# Fitting a nanobody to a Nosema dynein light chain

How can a binder grip a surface that mixes greasy side chains, exposed backbone and flexible lysines? Such a site on a dynein light chain from Nosema asks a nanobody to cover nonpolar groups without stranding polar ones away from water. All structures and binding outcomes here are computational predictions, not experimental measurements.

Target sequence: MSDAQSVKEDKKESKEEPKNDEPVIEFDKSKKFPEEIKEEVRKALLPMLSKPSPTTISKNLVSMLNKKFGNGWNVVTGGHFSGSFTYIEGFYTECKVKDLVISIFKIYIPQK

Starting nanobody: EVQLVESGGGLVQAGGSLRLSCVASGITFNFDYAAWYRQPPGNERDWVATIVIRLTSYADSVKGRFTVSRDNAKNTLYLQMNSLEPEDTATYYCWDERRKIWGQGTLVTVSS

Predicted structure:
Amino acid sequence: MSDAQSVKEDKKESKEEPKNDEPVIEFDKSKKFPEEIKEEVRKALLPMLSKPSPTTISKNLVSMLNKKFGNGWNVVTGGHFSGSFTYIEGFYTECKVKDLVISIFKIYIPQK
Amino acid sequence: EVQLVESGGGLVQAGGSLRLSCVASGITFNFDYAAWYRQPPGNERDWVATIVIRLTSYADSVKGRFTVSRDNAKNTLYLQMNSLEPEDTATYYCWDERRKIWGQGTLVTVSS
């Protein structure tokens, strides 16, 4: 006997339920990258996914990463491309969300 | 002129632990951008771990068992290796990303 068997009332949720609409952000498991940074990337991406813009995503992620984790971050966002990058080993990843691929990596920048 | 010298290698039984050290000689040095690599007998050099300031990243085969750290006051980079397996047998090298220099290597042999 469940307590909610019939609250068939329209549980017209006054607020939207984002279950099936929540985008999945998936990092490539074959790329090695600090987990702390992946979590900050997820947090920064979510607000941008309702109206995704590759240029805005790349700019905002670079800004956040440089501010929180030191300079030298690069982000490439788009669909079909190929590239070859130099980066600090263990500091390259890719994530996919909707139809976008986002490459994220850090280089060493010498101090002046 | 700066040389990196690893130490702490040797023969250890499977399940055991070792701590490797990499010391920079000559002048004041820091390991803010550094890594460990290893070369199993007859194989190419494989990445093990990177440290960038306080951030770390590890190869899957060592994650949870190895820890990279540093003590810049002693000009020393460390690799703590726990739960060693025969597959960890290799010559271990430290790497300084800023100067692009390798250490001379220290041999670790893990017997079953």
């Amino acid at each position: 006997m469940s307590d909610a068997q019939s609250v068939k009332e329209d549980k017209k949720e006054s607020k939207e339920e984002p279950k099936n609409d929540e985008p999945v952000i998936e990092f490539d498991k074959s790329k090695k990258f600090p987990e702390e940074i992946k979590e900050e990337v997820r947090k920064a991406l979510l607000p941008m996914l309702s109206k995704p813009s590759p240029t805005t995503i790349s700019k905002n992620l670079v800004s956040m990463l440089n501010k929180k984790f030191g300079n030298g971050w690069n982000v490439v966002t788009g669909g079909h491309f190929s590239g070859s990058f130099t980066y600090i080993e263990g500091f390259y990843t890719e994530c996919k969300v909707k139809d976008l691929v986002i490459s994220i990596f850090k280089i060493y920048i010498p101090q002046k | 002129e700066v040389q990196l010298v690893e130490s702490g290698g040797g023969l250890v039984q499977a399940g055991g632990s070792l701590r490797l050290s990499c010391v920079a000689s000559g002048i004041t040095f820091n390991f803010d951008y550094a890594a460990w690599y290893r070369q199993p007998p007859g194989n190419e050099r494989d990445w093990v771990a990177t440290i960038v300031i306080r951030l770390t990243s590890y190869a899957d085969s060592v994650k949870g068992r190895f820890t990279v750290s540093r003590d810049n006051a002693k000009n020393t980079l460390y690799l703590q290796m726990n739960s060693l397996e025969p597959e960890d047998t290799a010559t271990y090298y430290c790497w300084d990303e800023r100067r692009k220099i390798w250490g001379q290597g220290t041999l670790v042999t893990v017997s079953s």

Residues are numbered sequentially along each chain, without an antibody numbering scheme. The site consists mostly of target loops, flanked by helical I37 and F69 and by strand residues W73 and K106. The nanobody's CDR2 lies around target F91, CDR1 and CDR3 meet target I88 and Y108, and framework W47 rests on target K32, E89 and G90.

Each step mutates the nanobody and compares it with the reference, the best design so far, which is initially the starting sequence.

## 1. V52T + R98K

With V52T + R98K, the modelled interaction gets much weaker, and no reliable pose emerges. In the reference, V52 of CDR2 packs against target I88 and F91, while R98 of CDR3 lies against target Y108 and hydrogen-bonds to it. Threonine puts a hydroxyl into a nonpolar contact, and lysine lacks arginine's flat, hydrogen-bonding guanidinium group. Either could be costly, and neither is kept.

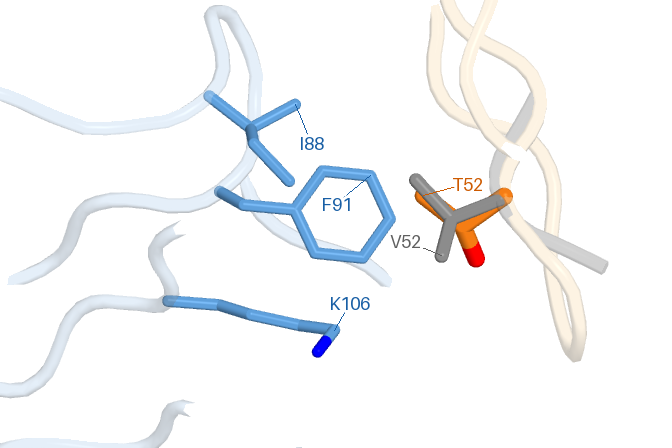
V52T overlaid on the reference pose near target I88, F91 and K106, with the old side chain gray, the new one orange and target residues blue. The close-ups each come from a single predicted structure, whose polar contacts are dashed; only those that persist from model to model count as bonds in the text.

## 2. L55F + S57K

The calculation strongly disfavors L55F + S57K and cannot place the binder with confidence. Both positions belong to CDR2. L55 touches target I37, F69 and F91, while S57 fits against target P34, G90 and F91 and hydrogen-bonds to the G90 backbone. Both replacements are larger, so crowding is a plausible cause. The reference stands.

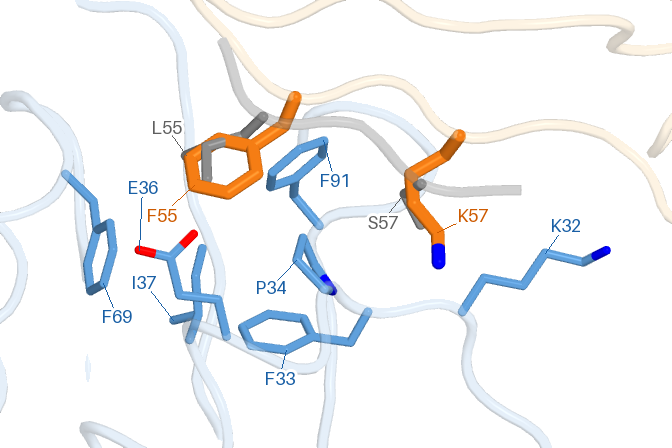
L55F + S57K beside target P34, I37, F69 and F91.

## 3. T28D + D32N

T28D + D32N is predicted to be neutral. Neither CDR1 position makes a lasting contact with the target before or after the change, which probably explains why moving a negative charge between them matters so little. The pair is not adopted.

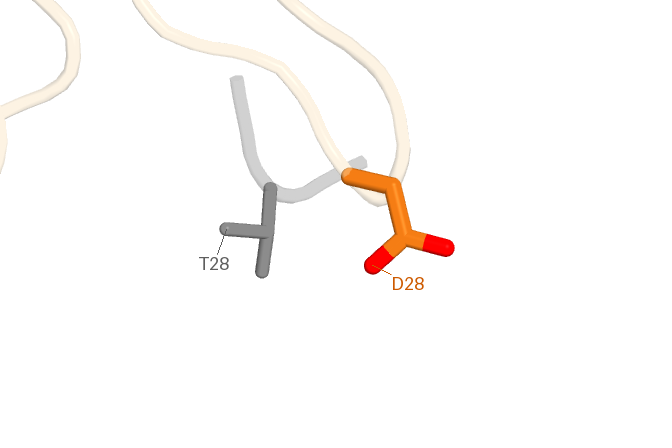
T28D with the old binder overlaid on the new pose, and no target residue near enough to be drawn.

## 4. T50P + R98Y

T50P + R98Y is predicted to be highly deleterious, leaving the pose uncertain. T50 in CDR2 hydrogen-bonds to the backbone of target E89 and packs against target F91. Proline has no hydroxyl for that bond and may distort the binder's backbone, while tyrosine at 98 may not reproduce arginine's hold on target Y108. Both mutations are dropped.

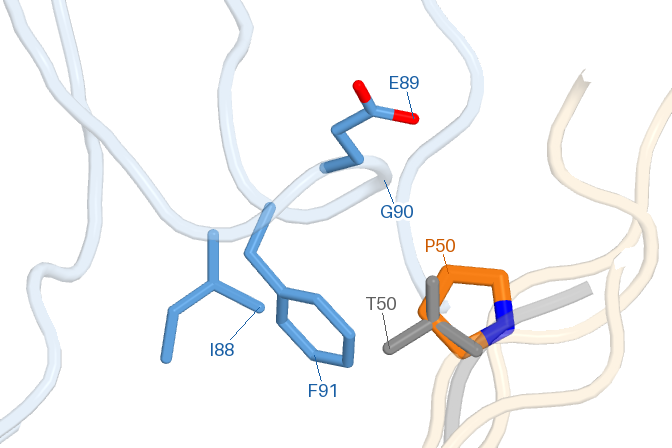
T50P next to target I88, E89, G90 and F91.

## 5. Y33K + L55Y

Y33K + L55Y makes the modelled interaction far weaker, and the complex has no dependable geometry. Y33 of CDR1 normally rests on target I88 and Y108, where lysine would bring a charge to a largely nonpolar surface. Tyrosine at 55 adds bulk and a hydroxyl near target I37, F69 and F91. The two effects cannot be separated, and the reference is unchanged.

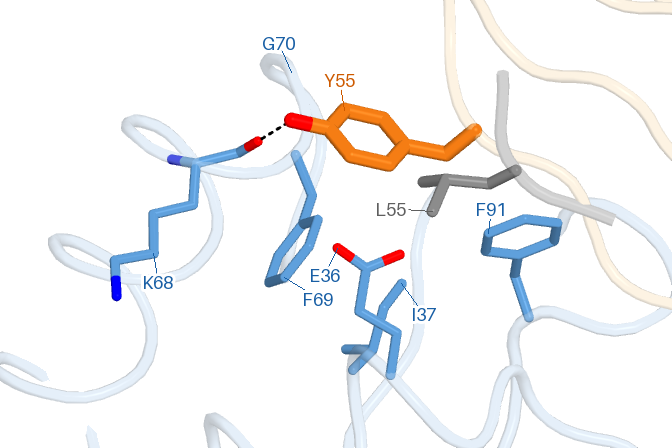
L55Y among target E36, I37, F69 and F91.

## 6. L55Q + T56I

The calculation weighs heavily against L55Q + T56I and settles on no clear pose. T56 in CDR2 only grazes target P34, so suspicion falls more on glutamine, whose polar amide replaces leucine amid target I37, F69 and F91. Isoleucine could still affect the loop's shape. Neither mutation goes forward.

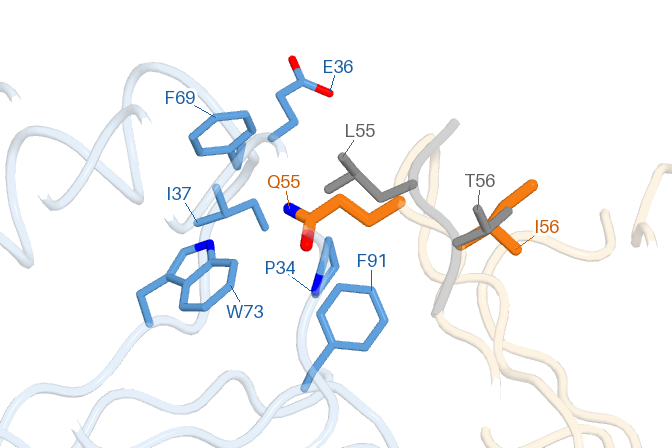
L55Q + T56I overlaid on the reference pose near target P34, I37, F69 and F91.

## 7. V52L + R54T

V52L + R54T is predicted to be harmful. Leucine keeps valine's contacts with target I88 and F91 and also reaches target K106. At CDR2 position 54, arginine's glancing contact with target E36 and F69 disappears. Elsewhere, binder E97 gains target Y108, but binder Y33 loses target I88. The longer leucine may shift the fit, although the contacts give no clear cause. The variant is set aside.

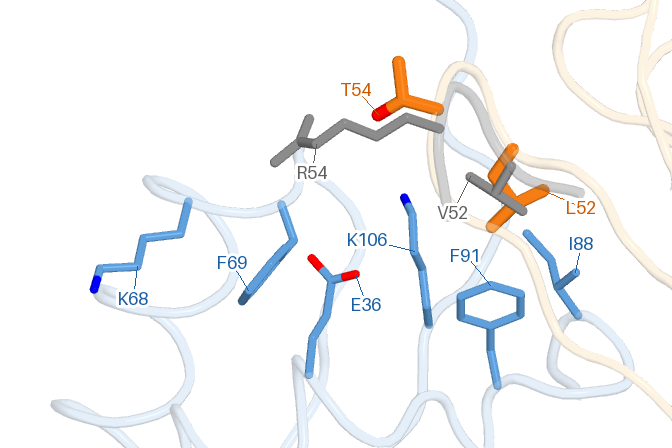
V52L + R54T with target E36, F69, I88, F91 and K106.

## 8. V52T + L55M

Under V52T + L55M, predicted binding weakens sharply and the binder's placement becomes unreliable. Threonine again brings a hydroxyl toward target I88 and F91. Methionine keeps position 55 nonpolar, but trades leucine's branched shape for a longer, more flexible chain. The repeat makes V52T suspect without isolating it, and the reference holds.

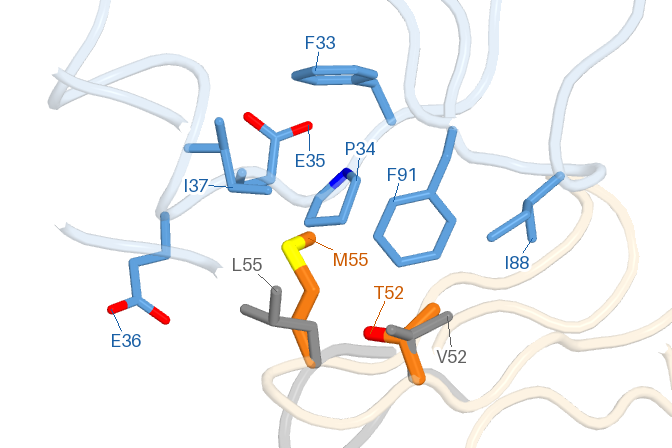
V52T + L55M overlaid on the reference pose near target P34, I37, I88 and F91.

## 9. T50I + E97G

T50I + E97G is disfavored by the calculation. Isoleucine touches target E89 but gives up threonine's bond to that backbone and its packing on target F91. Glycine in CDR3 loses the contact of E97 with target I88.

The changes spread: binder D32 gains packing and a hydrogen bond with target Y108, binder L55 trades target I37 for K106, and framework D60 loses its salt bridge to target K32. The losses at the mutated positions may outweigh the gains. Neither mutation is retained.

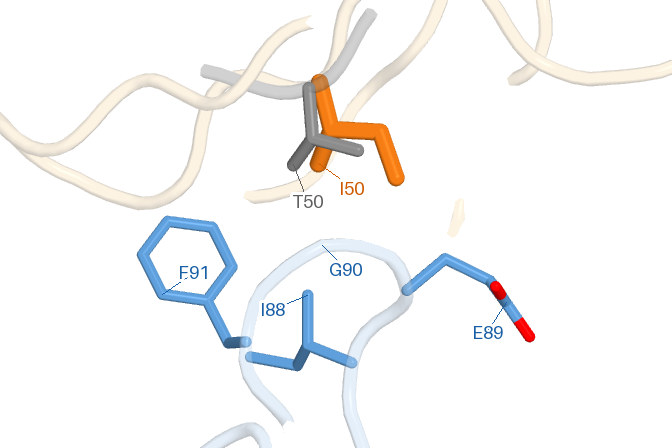
T50I against target I88, E89, G90 and F91.

## 10. T50M + R54Q

For T50M + R54Q, the modelled interaction is much weaker and yields no trustworthy pose. R54 has little contact to lose, whereas methionine removes the hydroxyl that T50 offers the target E89 backbone. Proline and isoleucine lack it too, which suggests that this hydrogen bond matters, though each comes with a second mutation. The reference remains.

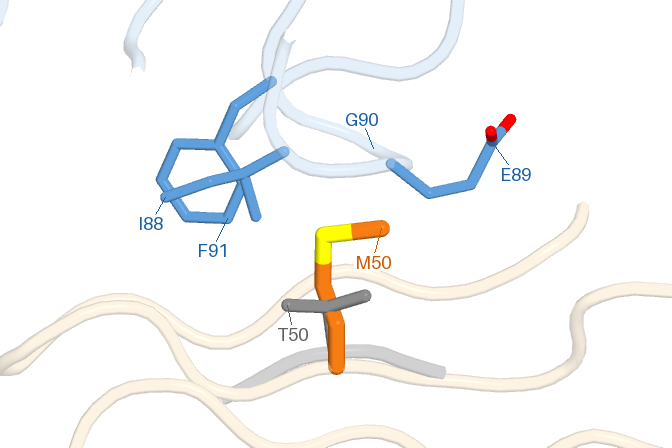
T50M overlaid on the reference pose by target I88, E89, G90 and F91.

## 11. Y33D + R54I

Y33D + R54I is predicted to be very harmful, with no well-defined complex. Aspartate sets a short, charged side chain where tyrosine meets target I88 and Y108, and shielding that charge from water could be expensive. Isoleucine at the peripheral position 54 may also contribute. The pair is discarded.

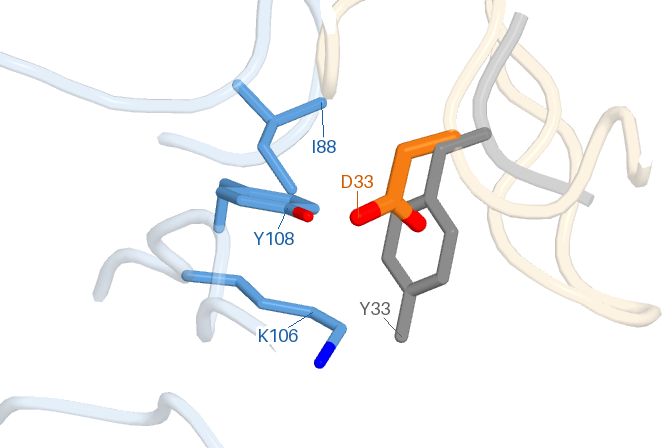
Y33D near target I88, K106 and Y108.

## 12. Y33M + R98Y

The calculation strongly disfavors Y33M + R98Y, and the binding geometry is unresolved. Both original residues contact target Y108, so this pair alters its surroundings from CDR1 and CDR3 at once. Methionine is uncharged, so buried charge cannot explain every setback involving position 33. R98Y, also present in step 4, may be responsible. The reference carries on.

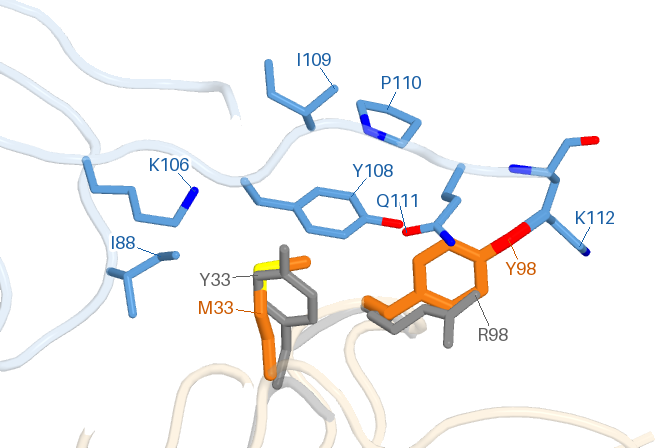
Y33M + R98Y around target I88, Y108, P110 and Q111.

## 13. S57R

S57R alone is predicted to be severely deleterious, and no convincing pose survives. Serine lies close against target P34, G90 and F91 while bonding to the G90 backbone. Arginine is probably too long for this space, and its charge may be unwelcome near target K32. The result suggests that S57K could account for much of the loss in step 2. Serine stays.

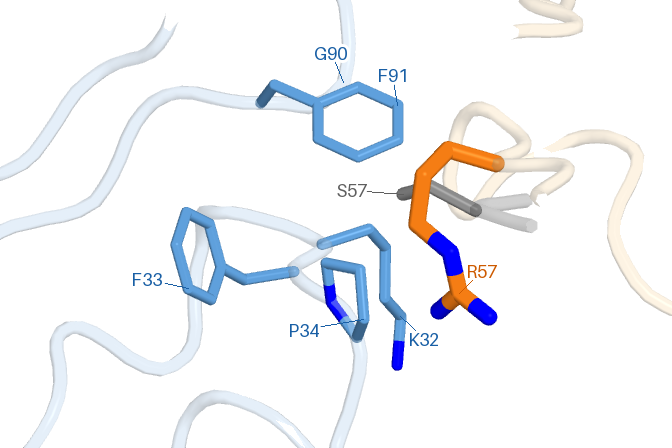
S57R beside target K32, P34, G90 and F91.

## 14. R54D + E97Y

With R54D + E97Y, the modelled interaction gets stronger. Tyrosine keeps the contact with target I88, adds packing on target Y108 and hydrogen-bonds to the target E89 backbone. Binder Y33 also gains a hydrogen bond to target Q111, while D54 has no lasting contact.

A ring tipped with a hydroxyl suits a nonpolar patch bordered by backbone, so E97Y is the likelier source of the gain, though it is not tested alone. This variant becomes the reference.

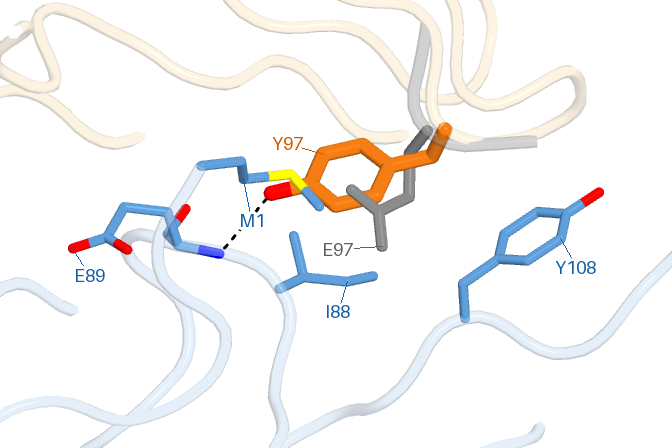
E97Y with target I88, E89 and Y108, the old binder overlaid on the new pose.

## 15. Y33G + D54R

Y33G + D54R is predicted to be beneficial. Glycine gives up tyrosine's contacts with target I88 and Q111 and only brushes target Y108. Neighboring binder D32 now packs on Y108 and hydrogen-bonds both to it and to the Q111 backbone. The restored R54 makes no persistent contact.

Glycine may give CDR1 the room or flexibility to bring D32 in, which lysine, aspartate and methionine might not. Those were tried before Y97 was present, however, and D54R may contribute here. Both mutations enter the reference.

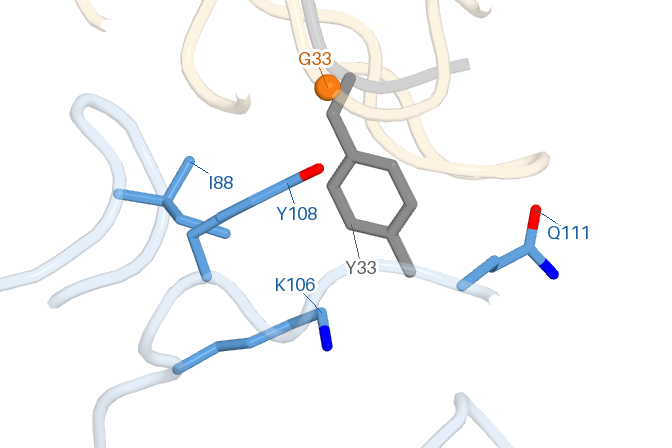
Y33G near target I88, K106, Y108 and Q111.

## 16. I53E

I53E is favored by the calculation. This CDR2 position exchanges packing on target Q111 for a salt bridge with target K106. Binder D60 loses its salt bridge to target K32, yet the predicted balance is positive. The gain belongs to this single mutation, probably because glutamate supplies a countercharge for a lysine beside the nonpolar patch. E53 joins the reference.

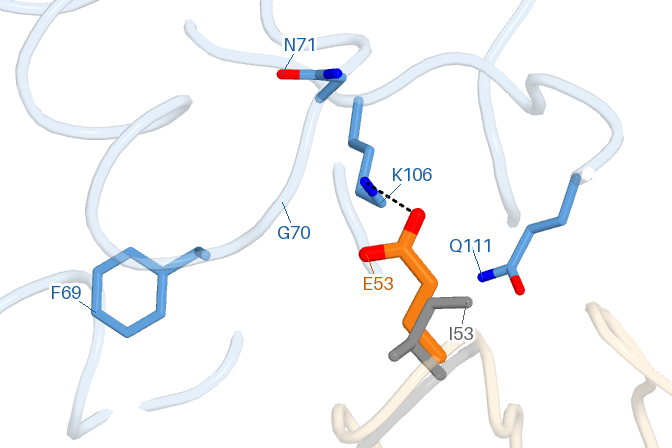
I53E with target F69, N71, K106 and Q111.

## 17. E53H + S57W

E53H + S57W greatly weakens the modelled interaction and leaves the pose in doubt. Histidine lacks the negative charge that pairs with target K106, and tryptophan puts a large double ring where serine fits against target P34, G90 and F91. Crowding at 57 would agree with the lysine and arginine results, but either mutation could contribute. The reference is retained.

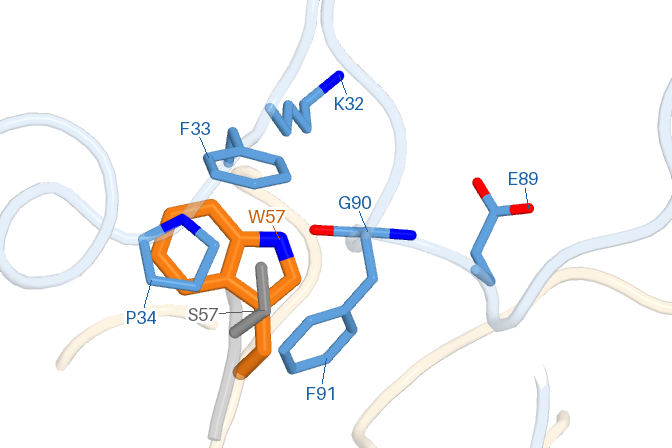
S57W among target K32, P34, G90 and F91.

## 18. L55F

On its own, L55F is predicted to be deleterious. Leucine in the reference touches target F69, F91 and K106. Phenylalanine keeps the aromatic partners, loses K106 and reaches target P34, E36 and I37. Binder S57 loses P34, while binder D60 regains packing and a salt bridge with target K32. The ring may displace CDR2 from a better fit, so wider contact need not mean stronger predicted binding. Leucine stays.

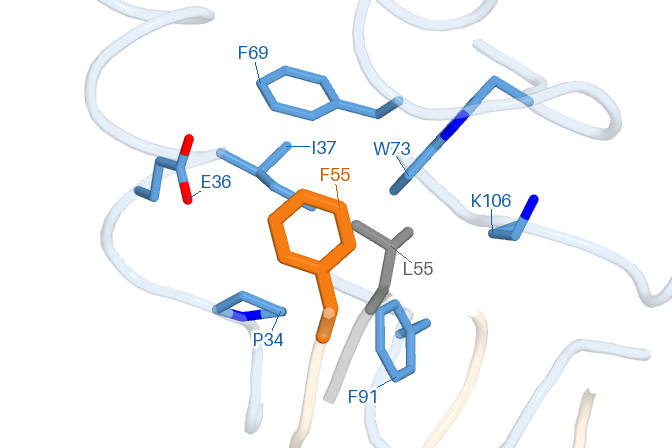
L55F among target P34, E36, I37, F69, F91 and K106.

## What the target asks of a binder

The best design is the reference from step 16, which differs from the start by Y33G + I53E + E97Y. Its interface is modelled with confidence, and its predicted interaction is much stronger than that of the starting nanobody.

Final nanobody: EVQLVESGGGLVQAGGSLRLSCVASGITFNFDGAAWYRQPPGNERDWVATIVERLTSYADSVKGRFTVSRDNAKNTLYLQMNSLEPEDTATYYCWDYRRKIWGQGTLVTVSS

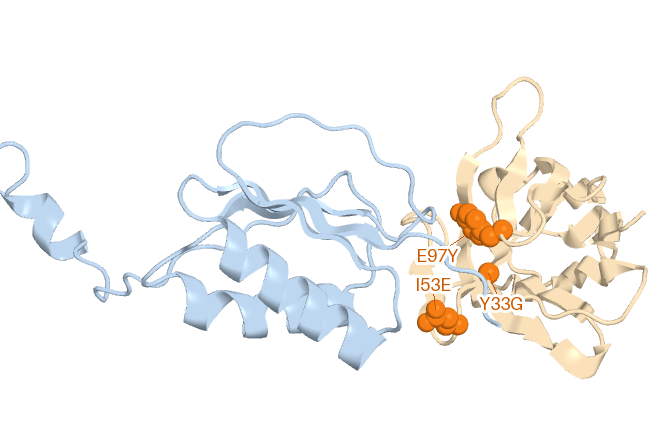
The final complex, with the target pale blue, the binder pale orange and side chains that differ from the start as orange spheres.

The predictions favor a closely fitted CDR2 around target F91. Binder V52 and L55 supply modest, branched nonpolar side chains, while the small hydroxyl-bearing T50 and S57 bond to the backbone of target E89 and G90. An acidic residue at binder position 53 pairs with target K106. Framework W47, never varied, covers target K32, E89 and G90.

Around target I88, Y108 and Q111, the calculation favors a design with tyrosine at binder position 97, arginine at 98 and glycine at 33, with D32 supplying hydrogen bonds. Binder positions 28 and 54 appear peripheral.

The predictions argue most directly against arginine at binder position 57 and phenylalanine at 55. Paired mutations also caution against other bulky residues at 57, polar groups at 52 or 55, loss of the hydroxyl at 50 and replacement of R98.